A nanobody against a bacterial bleomycin resistance protein

The starting design was a 115-residue nanobody, modelled against a bacterial bleomycin resistance protein. All structures and binding outcomes here came from computation, and none was measured.

Target sequence: MPNTIEFCHAIPVMPALDLSKAIAFYEQQLGFIKKFVYDDYVGISRGSVEVHLWLCNDPQIPENTSCRINVKNIEELYEEYWRANVIHPNGKLVVKPWGLKEFVILDLNRNAIHFAETVL

Starting binder: QVQLVESGGGLVQAGGSLRLSCAASGFTVSGLPIAWYRQAPGKEREWVAAIIGSGNTTKYADSVKGRFTISRDNAKNTVYLQMNSLKPEDTAVYYCYVDGHRVYWGQGTQVTVSA

A model of the two together, with the target as the first chain:
């Protein structure tokens, strides 16, 4: 049988200004768990989604960084994050013209995380 | 400082036309996904027209297809919604929306269509 190239996953690598505070935020507010911790680099996960954080000393970098995470049951996730008080007023859950329902949060350093689910 | 400002709303009789404008400042709308949303009282905010993709592909909700036209003037950094053959059910606050690295909403402009 021929060898077939398979792309499996992507892991967003995002800046954090303080890794200990970032881990605490992602665990306590967003329901992630630690996977590994090094002095300047950490991995966190929730379900099958993995995110890495690198230690950054420039606050402009997180301000201009984002990622997109596909989820299922986005309405329930939105309610969870609403109760955790992490939903930005501009990041309301809406249906987008490209067939996704989406909302946006900012993490503690203002990295933007877009959560999305296919409608229908 | 990033800002979207809508204008052109108002009161119009059924069958009439209005042209909404959305002026962007602090960033460039060229090449970004853009949309007009509307929200009637007690209802969810819904998109009605969009420009998506780098090729300026347009999309319309079924309820407005053939009556509304979205366009962009890159020189003026402005997005438009031409609304023709207006119906009372088009009454809503209309919002300009730009998607990208961040998401941006305008303040909204009221459109009221009388029978």
């Amino acid at each position: 049988m021929p060898n077939t190239i398979e792309f499996c996953h992507a892991i967003p690598v995002m800046p954090a200004l303080d890794l200990s505070k970032a881990i605490a935020f992602y665990e306590q507010q967003l329901g992630f768990i630690k996977k590994f911790v090094y002095d300047d680099y950490v991995g966190i996960s929730r379900g099958s989604v993995e995110v890495h954080l690198w230690l950054c000393n420039d606050p402009q970098i997180p301000e201009n960084t984002s990622c997109r995470i596909n989820v299922k049951n986005i309405e329930e996730l939105y309610e969870e994050y609403w109760r955790a008080n992490v939903i930005h007023p501009n990041g309301k859950l809406v249906v987008k013209p490209w067939g996704l329902k989406e909302f946006v949060i900012l993490d503690l350093n203002r990295n933007a995380i877009h959560f999305a689910e296919t409608v229908l | 400082q990033v800002q979207l400002v809508e204008s052109g709303g108002g009161l119009v009789q059924a069958g009439g036309s209005l042209r909404l404008s959305c002026a962007a400042s602090g960033f460039t709308v060229s090449g970004l996904p853009i949309a007009w949303y509307r929200q009637a009282p007690g209802k969810e905010r819904e998109w009605v027209a969009a420009i998506i993709g780098s090729g300026n592909t347009t999309k319309y909700a079924d309820s407005v297809k053939g009556r509304f036209t979205i366009s962009r003037d890159n020189a003026k950094n402005t997005v438009y919604l031409q609304m023709n053959s207006l119906k009372p059910e088009d009454t809503a606050v209309y919002y300009c929306y730009v998607d990208g690295h961040r998401v941006y909403w305008g303040q909204g402009t009221q459109v009221t269509v009388s029978a």

Residues are numbered sequentially along each chain, not by an antibody scheme. The binder's Pro33, Tyr37, Trp47, Ala50 and Lys59 gathered around the target's Val94 to Trp98. In its third binding loop, CDR3, Tyr97 and Asp99 met the target's Lys96, while His101 and Arg102 reached the target's Glu63 to Ser66. Each step swapped binder residues in the reference, the best design up to that point.

The first step swapped Gly100, which only grazed the target's His114, to Asp. The predicted result was a loss. Asp added no contact, and the binder's His101 lost hydrogen bonds to the target's Thr65 and Ser66. Glycine permits unusual backbone angles, so replacing it may have disturbed the loop.

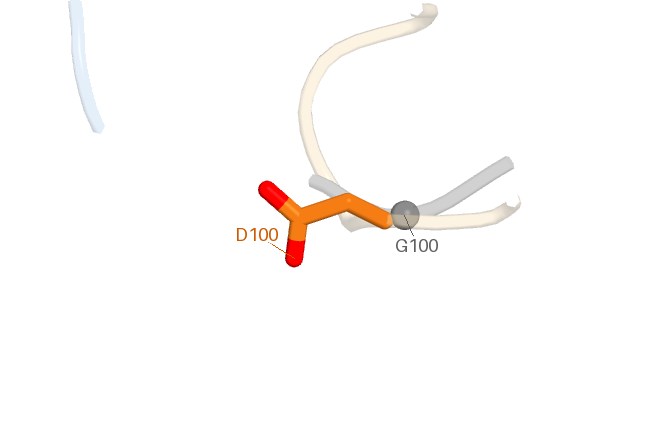
Gly100 to Asp, with the old side chain gray and the new one orange; target residues, blue in these close-ups, are too distant to appear here. Dashes in these pictures mark polar contacts in a single prediction; some don't hold up in repeat predictions, and the text doesn't count them.

Next came Asp99 to Ser and His101 to Pro. Asp had formed a salt bridge with the target's Lys96, and His had hydrogen-bonded along the target's Asn64 to Ser66. The binder was predicted to hold more loosely than the reference. Ser only packed on the target's Trp98, and Pro made only backbone bonds, so lost polar contacts at either site could have been responsible.

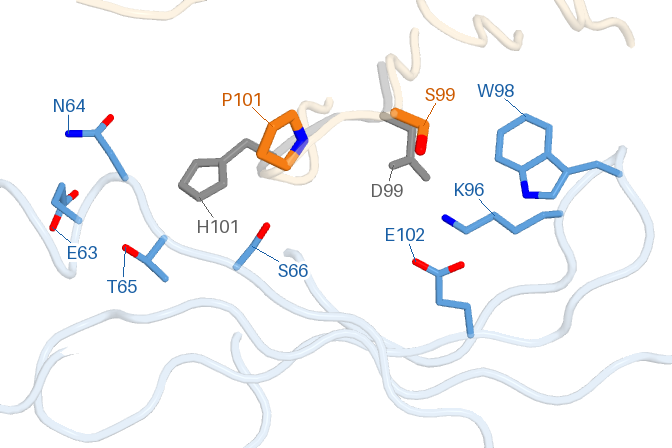
Asp99 to Ser and His101 to Pro, with the target's Glu63 to Ser66, Lys96 and Trp98.

Ile52, which had no steady target contact, was then swapped to Leu. The modelled interface was about as good as before. Leu packed on the target's Trp98, but the added contact apparently counted for little, and Ile stayed.

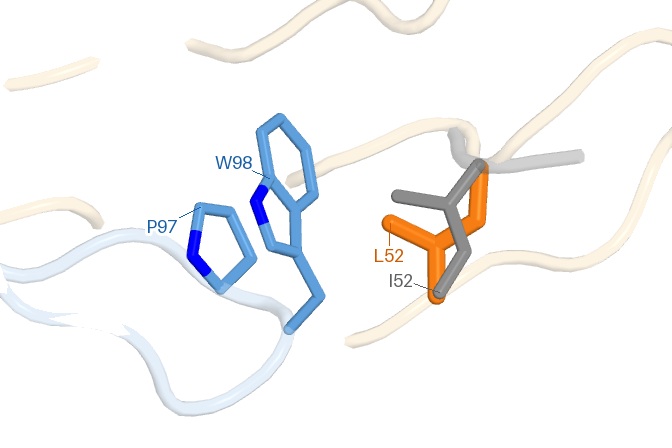
Ile52 to Leu, with the target's Pro97 and Trp98.

The following step paired Tyr97 to Val with Gly100 to Arg. Tyr had packed on and hydrogen-bonded to the target's Lys96, while Gly lay at the edge of the contact. Predicted binding fell sharply. No reliable placement emerged, so contacts could not show whether the missing ring or the bulky Arg was at fault.

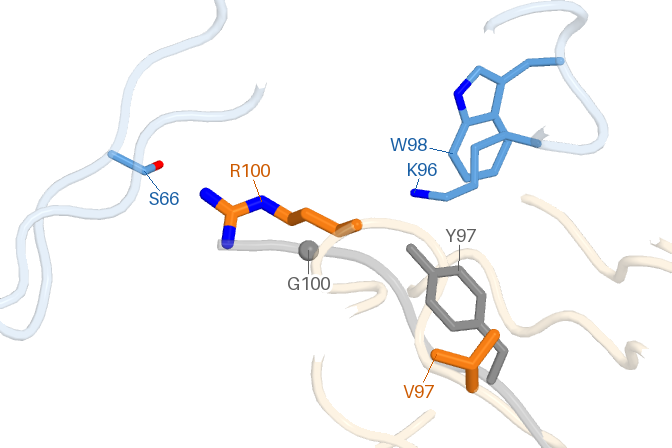
Tyr97 to Val and Gly100 to Arg, laid onto the earlier pose, with the target's Ser66, Lys96 and Trp98.

Four swaps came together: Lys59 to Gly, Tyr97 to Phe, Asp99 to Gly and Arg102 to Tyr. On the target, Lys had bonded to the Pro97 backbone, Tyr and Asp to Lys96, and Arg to the Glu63 and Arg110 backbones. The expected hold was far weaker, and the binder found no convincing position. Removing so many polar anchors at once was a plausible cause.

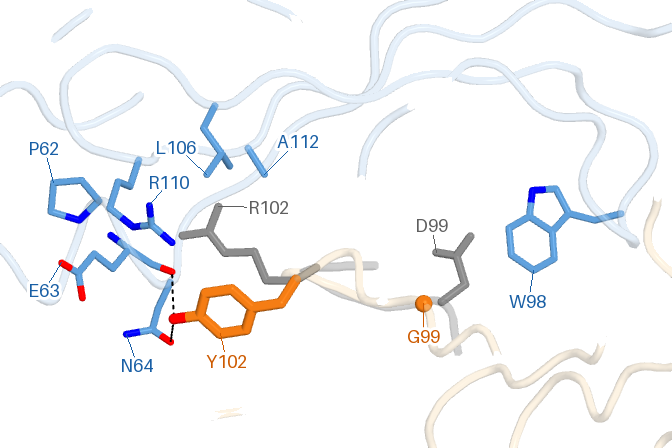
Arg102 to Tyr and Asp99 to Gly, with target residues including Glu63, Trp98 and Arg110.

Another step combined Tyr97 to Phe with Val103 to Trp. Tyr had engaged the target's Lys96, and Val had touched only the target's Val104. The computed interface improved, and this became the reference. Phe lost the hydrogen bond, but Trp spread across the target's Gly91, Val94, Lys96, Glu102, Phe103, Val104 and His114. The broad ring probably helped by burying surface, although neither swap was tested alone.

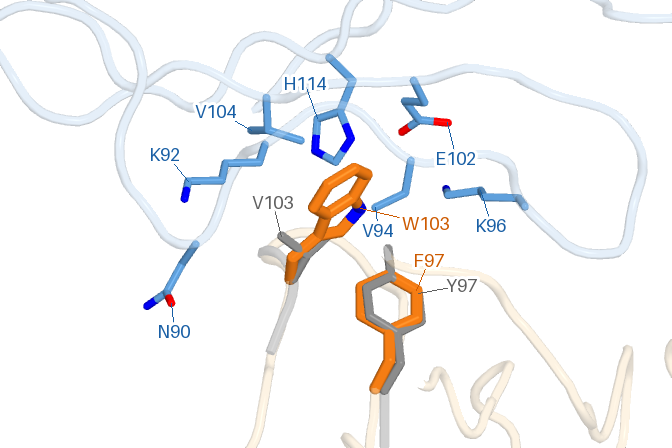
Val103 to Trp and Tyr97 to Phe, with target residues including Val94, Lys96, Val104 and His114.

Arg102 was swapped to Asn. Besides its backbone bonds, Arg now had a salt bridge to the target's Glu63, though it sat near the like-charged target Arg110. Predicted binding did not change appreciably, and the reference stood. Asn made no steady contact, and the binder's His101 lost its bonds to the target's Ser66 and His114. The contacts did not explain why this cost so little.

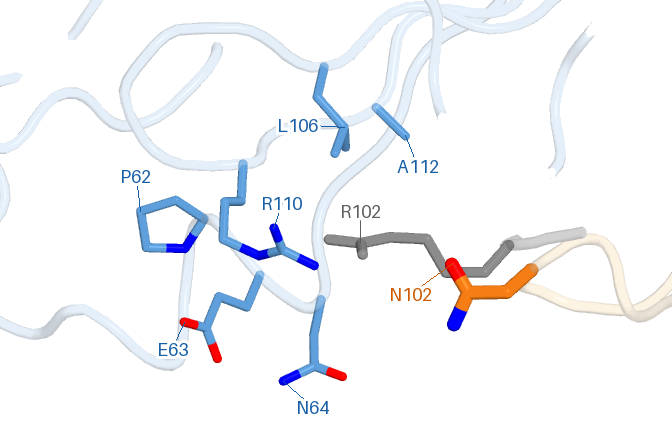
Arg102 to Asn, with target residues including Glu63, Arg110 and Ala112.

Then came Ala35 to Ile, Asp99 to Asn, His101 to Leu and Arg102 to Tyr. Ala had brushed the target's Pro97, Asp had paired with its Lys96, and His and Arg had held its Glu63 to Ser66 stretch. The binder was predicted to grip far more loosely. Ile packed on the target's Pro97 and Trp98, and Asn hydrogen-bonded to Lys96, but Leu and Tyr made no steady contact. These greasier residues probably suited that polar stretch poorly.

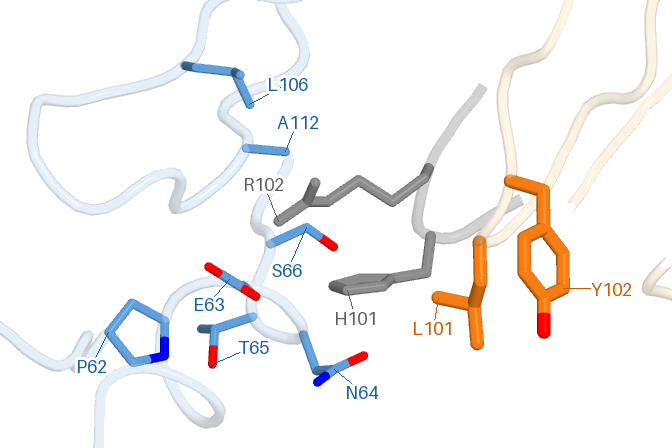
Arg102 to Tyr and His101 to Leu, with target residues including Glu63 to Ser66.

His101 to Arg was tried with Trp103 to Val. His had bonded to the target's Asn64 and Ser66, and Trp had covered the patch around the target's Val104. The modelled interface was worse. Arg kept the Asn64 bond but missed Ser66, and Val reached only Val104. Packing had been given up with nothing in return, which likely contributed.

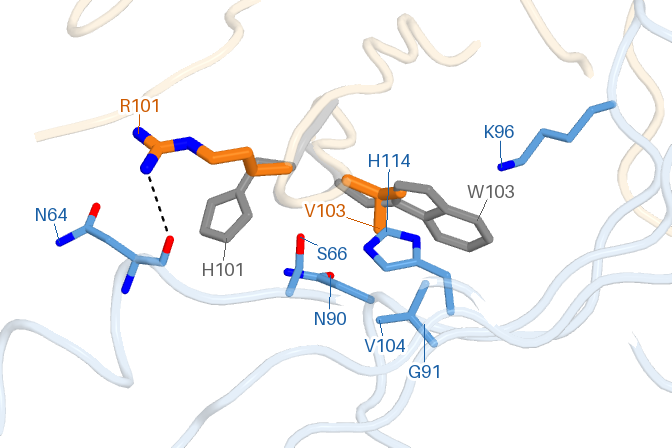
Trp103 to Val and His101 to Arg, with target residues including Asn64, Ser66 and Val104.

The next swaps were Ile52 to Ala and Asp99 to Thr. In this reference both old residues packed on the target's Trp98, and Asp also bridged to its Lys96. The prediction was about level, so neither swap was kept. Ala scarcely reached Trp98, but the binder's Ala50 and Lys59 now packed there. Thr hydrogen-bonded to and packed on Lys96, suggesting that a neutral partner could stand in for the salt bridge.

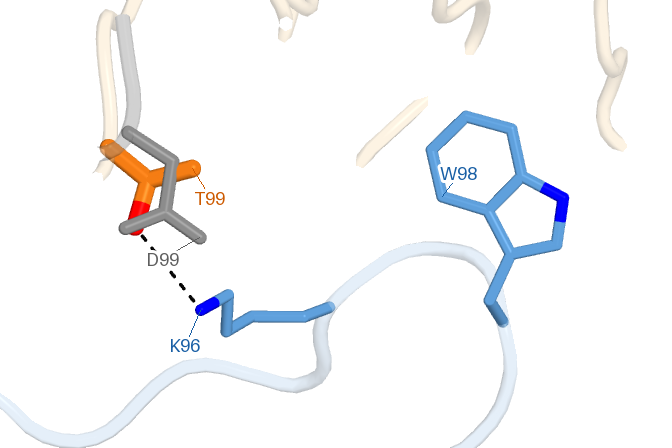
Asp99 to Thr, with the target's Lys96 and Trp98.

Pro33 to Ile, Gly100 to Asn, His101 to Gln and Arg102 to Tyr followed as a group. Pro had rested on the target's Trp98, Gly had skimmed its His114, and His and Arg had bound its Glu63 to Ser66. The computed hold was much weaker. With no trustworthy pose, the cause stayed open, though three consecutive swaps could have reshaped CDR3.

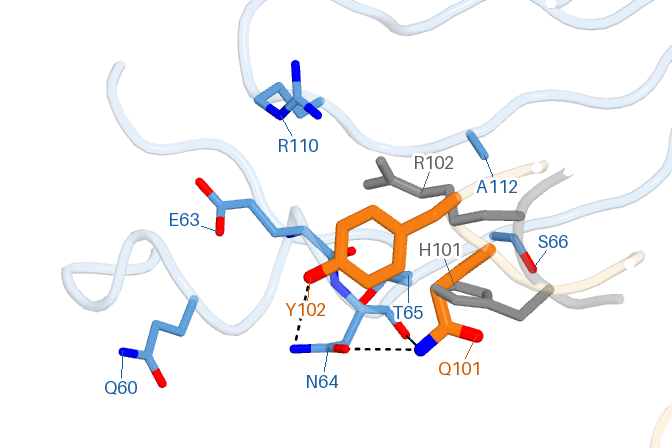
Arg102 to Tyr and His101 to Gln, with target residues including Glu63 to Ser66 and Arg110.

Another group comprised Ala35 to Leu, Ile52 to Val, Asp99 to Asn and Trp103 to Ile. The old residues had lain, respectively, by the target's Pro97, Trp98, Lys96 and Val104. The modelled interface was far worse, and no dependable arrangement was found. Changing both the packing and the charge around the target's Lys96 may have been too much.

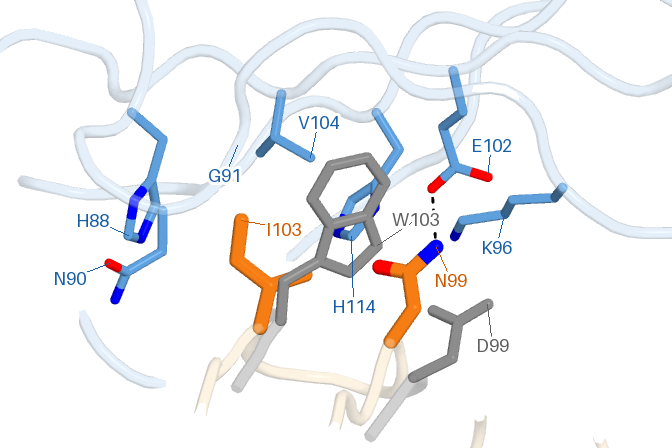
Trp103 to Ile and Asp99 to Asn, with target residues including Lys96, Glu102 and Val104.

Ala35, still only just reaching the target's Pro97, was swapped to Val. The predicted result was a gain, and this became the reference. Val packed on the target's Pro97 and Trp98. Its two methyl groups probably filled a small gap beside these nonpolar rings, and as the only swap it could take the credit.

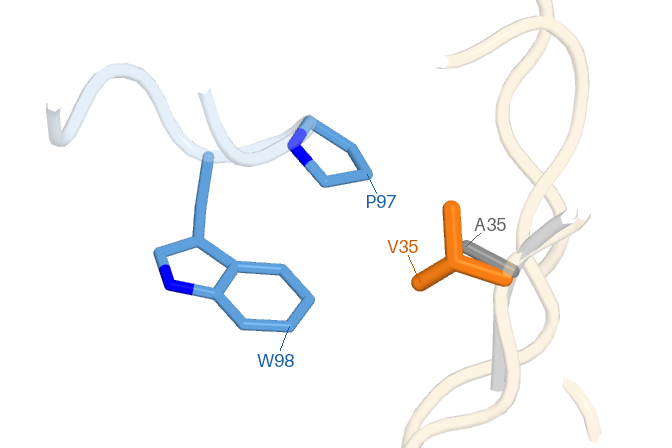
Ala35 to Val, with the target's Pro97 and Trp98.

Ala50 to Leu came with Asp99 to Tyr. Ala had packed on the target's Pro97, and Asp had met its Lys96 and Trp98. The binder was expected to hold more loosely. Leu still touched Pro97, and Tyr hydrogen-bonded to the target's Arg68, but the salt bridge was gone. The binder's Val35 and Ile52 also lost their packing on Trp98, suggesting that the larger side chains crowded the site.

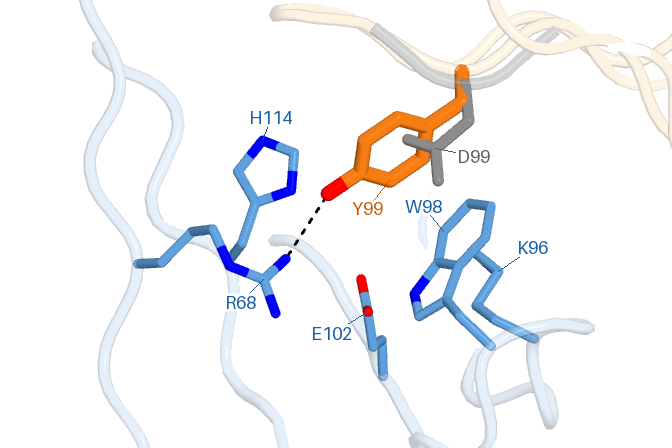
Asp99 to Tyr, with target residues including Arg68, Lys96 and Trp98.

The next step made Ile34 to Met, Ser54 to Ala, His101 to Asp and Trp103 to Thr. Ile and Ser had no steady target contact, His lay along the target's Asn64 to Ser66, and Trp covered the patch around its Val104. The computed interface was better, and all four swaps passed into the reference.

Met and Ala stayed clear of the target. Asp kept bonds to the target's Ser66 and His114, while Thr hydrogen-bonded to the backbone of its Asn90. The binder's Arg102 gained a bond to the target's Thr65 backbone and no longer sat near the charge of its Arg110. Better-placed polar contacts may have outweighed the lost ring, but no swap could be credited individually.

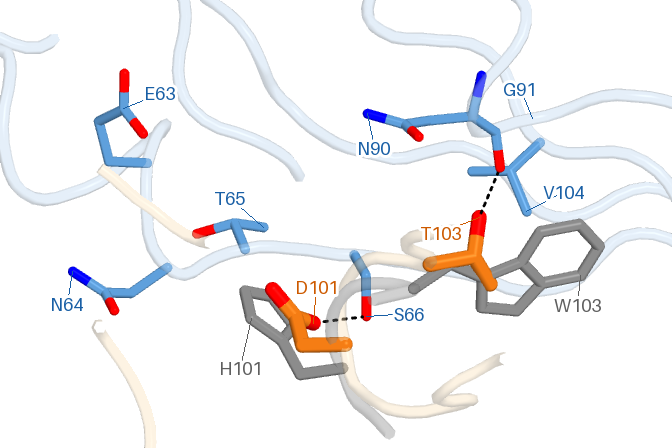
His101 to Asp and Trp103 to Thr, with target residues including Thr65, Ser66 and Asn90.

Val35 to Ala was then paired with Asp101 to Ser. Val had packed on the target's Pro97, and Asp had bonded to its Ser66. The prediction was a large loss. Ala hardly reached Pro97, Ser missed Ser66, and the binder's Arg102 again approached the target's Arg110. Undoing Val35 probably explained part of the drop, and the altered loop contacts perhaps the rest.

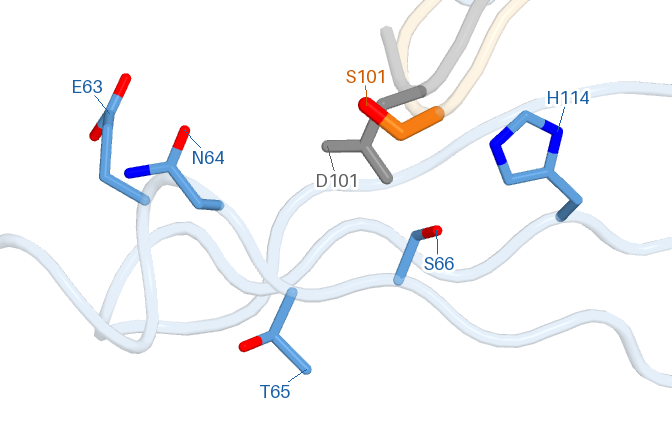
Asp101 to Ser, with the target's Glu63 to Ser66 and His114.

A further step brought Ala50 to Met, Ile52 to His, Gly100 to Asp and Asp101 to Leu. The old residues had lain, respectively, by the target's Pro97, Trp98, His114 and Ser66. The predicted grip was far looser. Met packed on Pro97 and Trp98, but His and the new Asp made no steady contact, and Leu could not supply the side-chain bond to Ser66. Disruption on both sides of the interface likely added up.

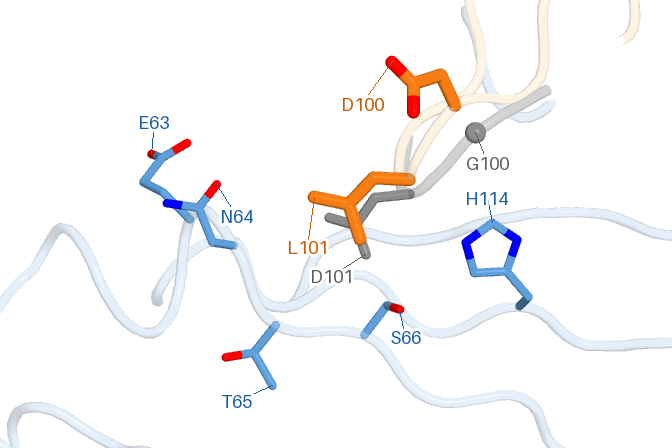
Asp101 to Leu and Gly100 to Asp, with the target's Glu63 to Ser66 and His114.

The best design overall carried Met34, Val35, Ala54, Phe97, Asp101 and Thr103. It was predicted to bind far better than the start, with a confidently modelled interface.

Final binder: QVQLVESGGGLVQAGGSLRLSCAASGFTVSGLPMVWYRQAPGKEREWVAAIIGAGNTTKYADSVKGRFTISRDNAKNTVYLQMNSLKPEDTAVYYCFVDGDRTYWGQGTQVTVSA

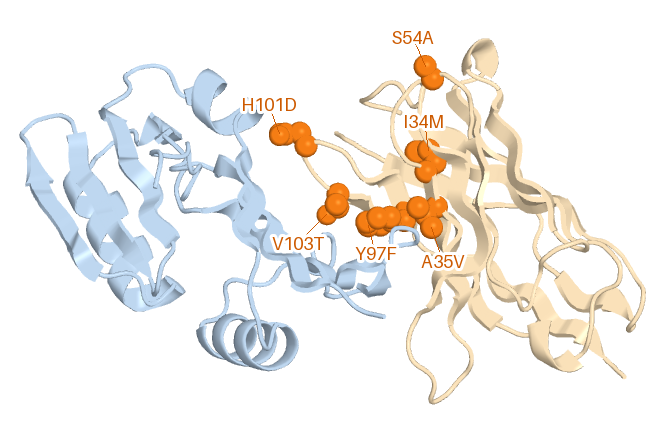
The final complex, with the target pale blue, the binder pale orange and side chains that differ from the start as orange spheres.

The predictions favored close nonpolar packing around the target's Pro97 and Trp98, supplied by the binder's Pro33, Val35, Trp47, Ala50 and Ile52. Val35 was the only improvement isolated by a single swap, while position 52 accepted some variation. The unchanged binder residues Tyr37 and Trp105 flanked the target's Val94. The target's Lys96 was best served by a ring at binder position 97 and a compact polar partner at 99, either Asp or apparently Thr.

Along the target's Glu63 to Ser66, the predictions favored hydrogen bonding, with Asp or His at binder position 101 reaching Ser66. Binder Arg102 bonded to the target's backbone there, although Asn did about as well in an earlier reference. At binder position 103, improved designs had either Trp for broad packing or Thr for a bond to the target's Asn90.

The predictions argued against replacing the binder's Gly100. Designs with Leu at 101, Tyr at 99 or 102, or larger residues at 50 also fared poorly, but those swaps always came with others, so they are cautions rather than firm rules.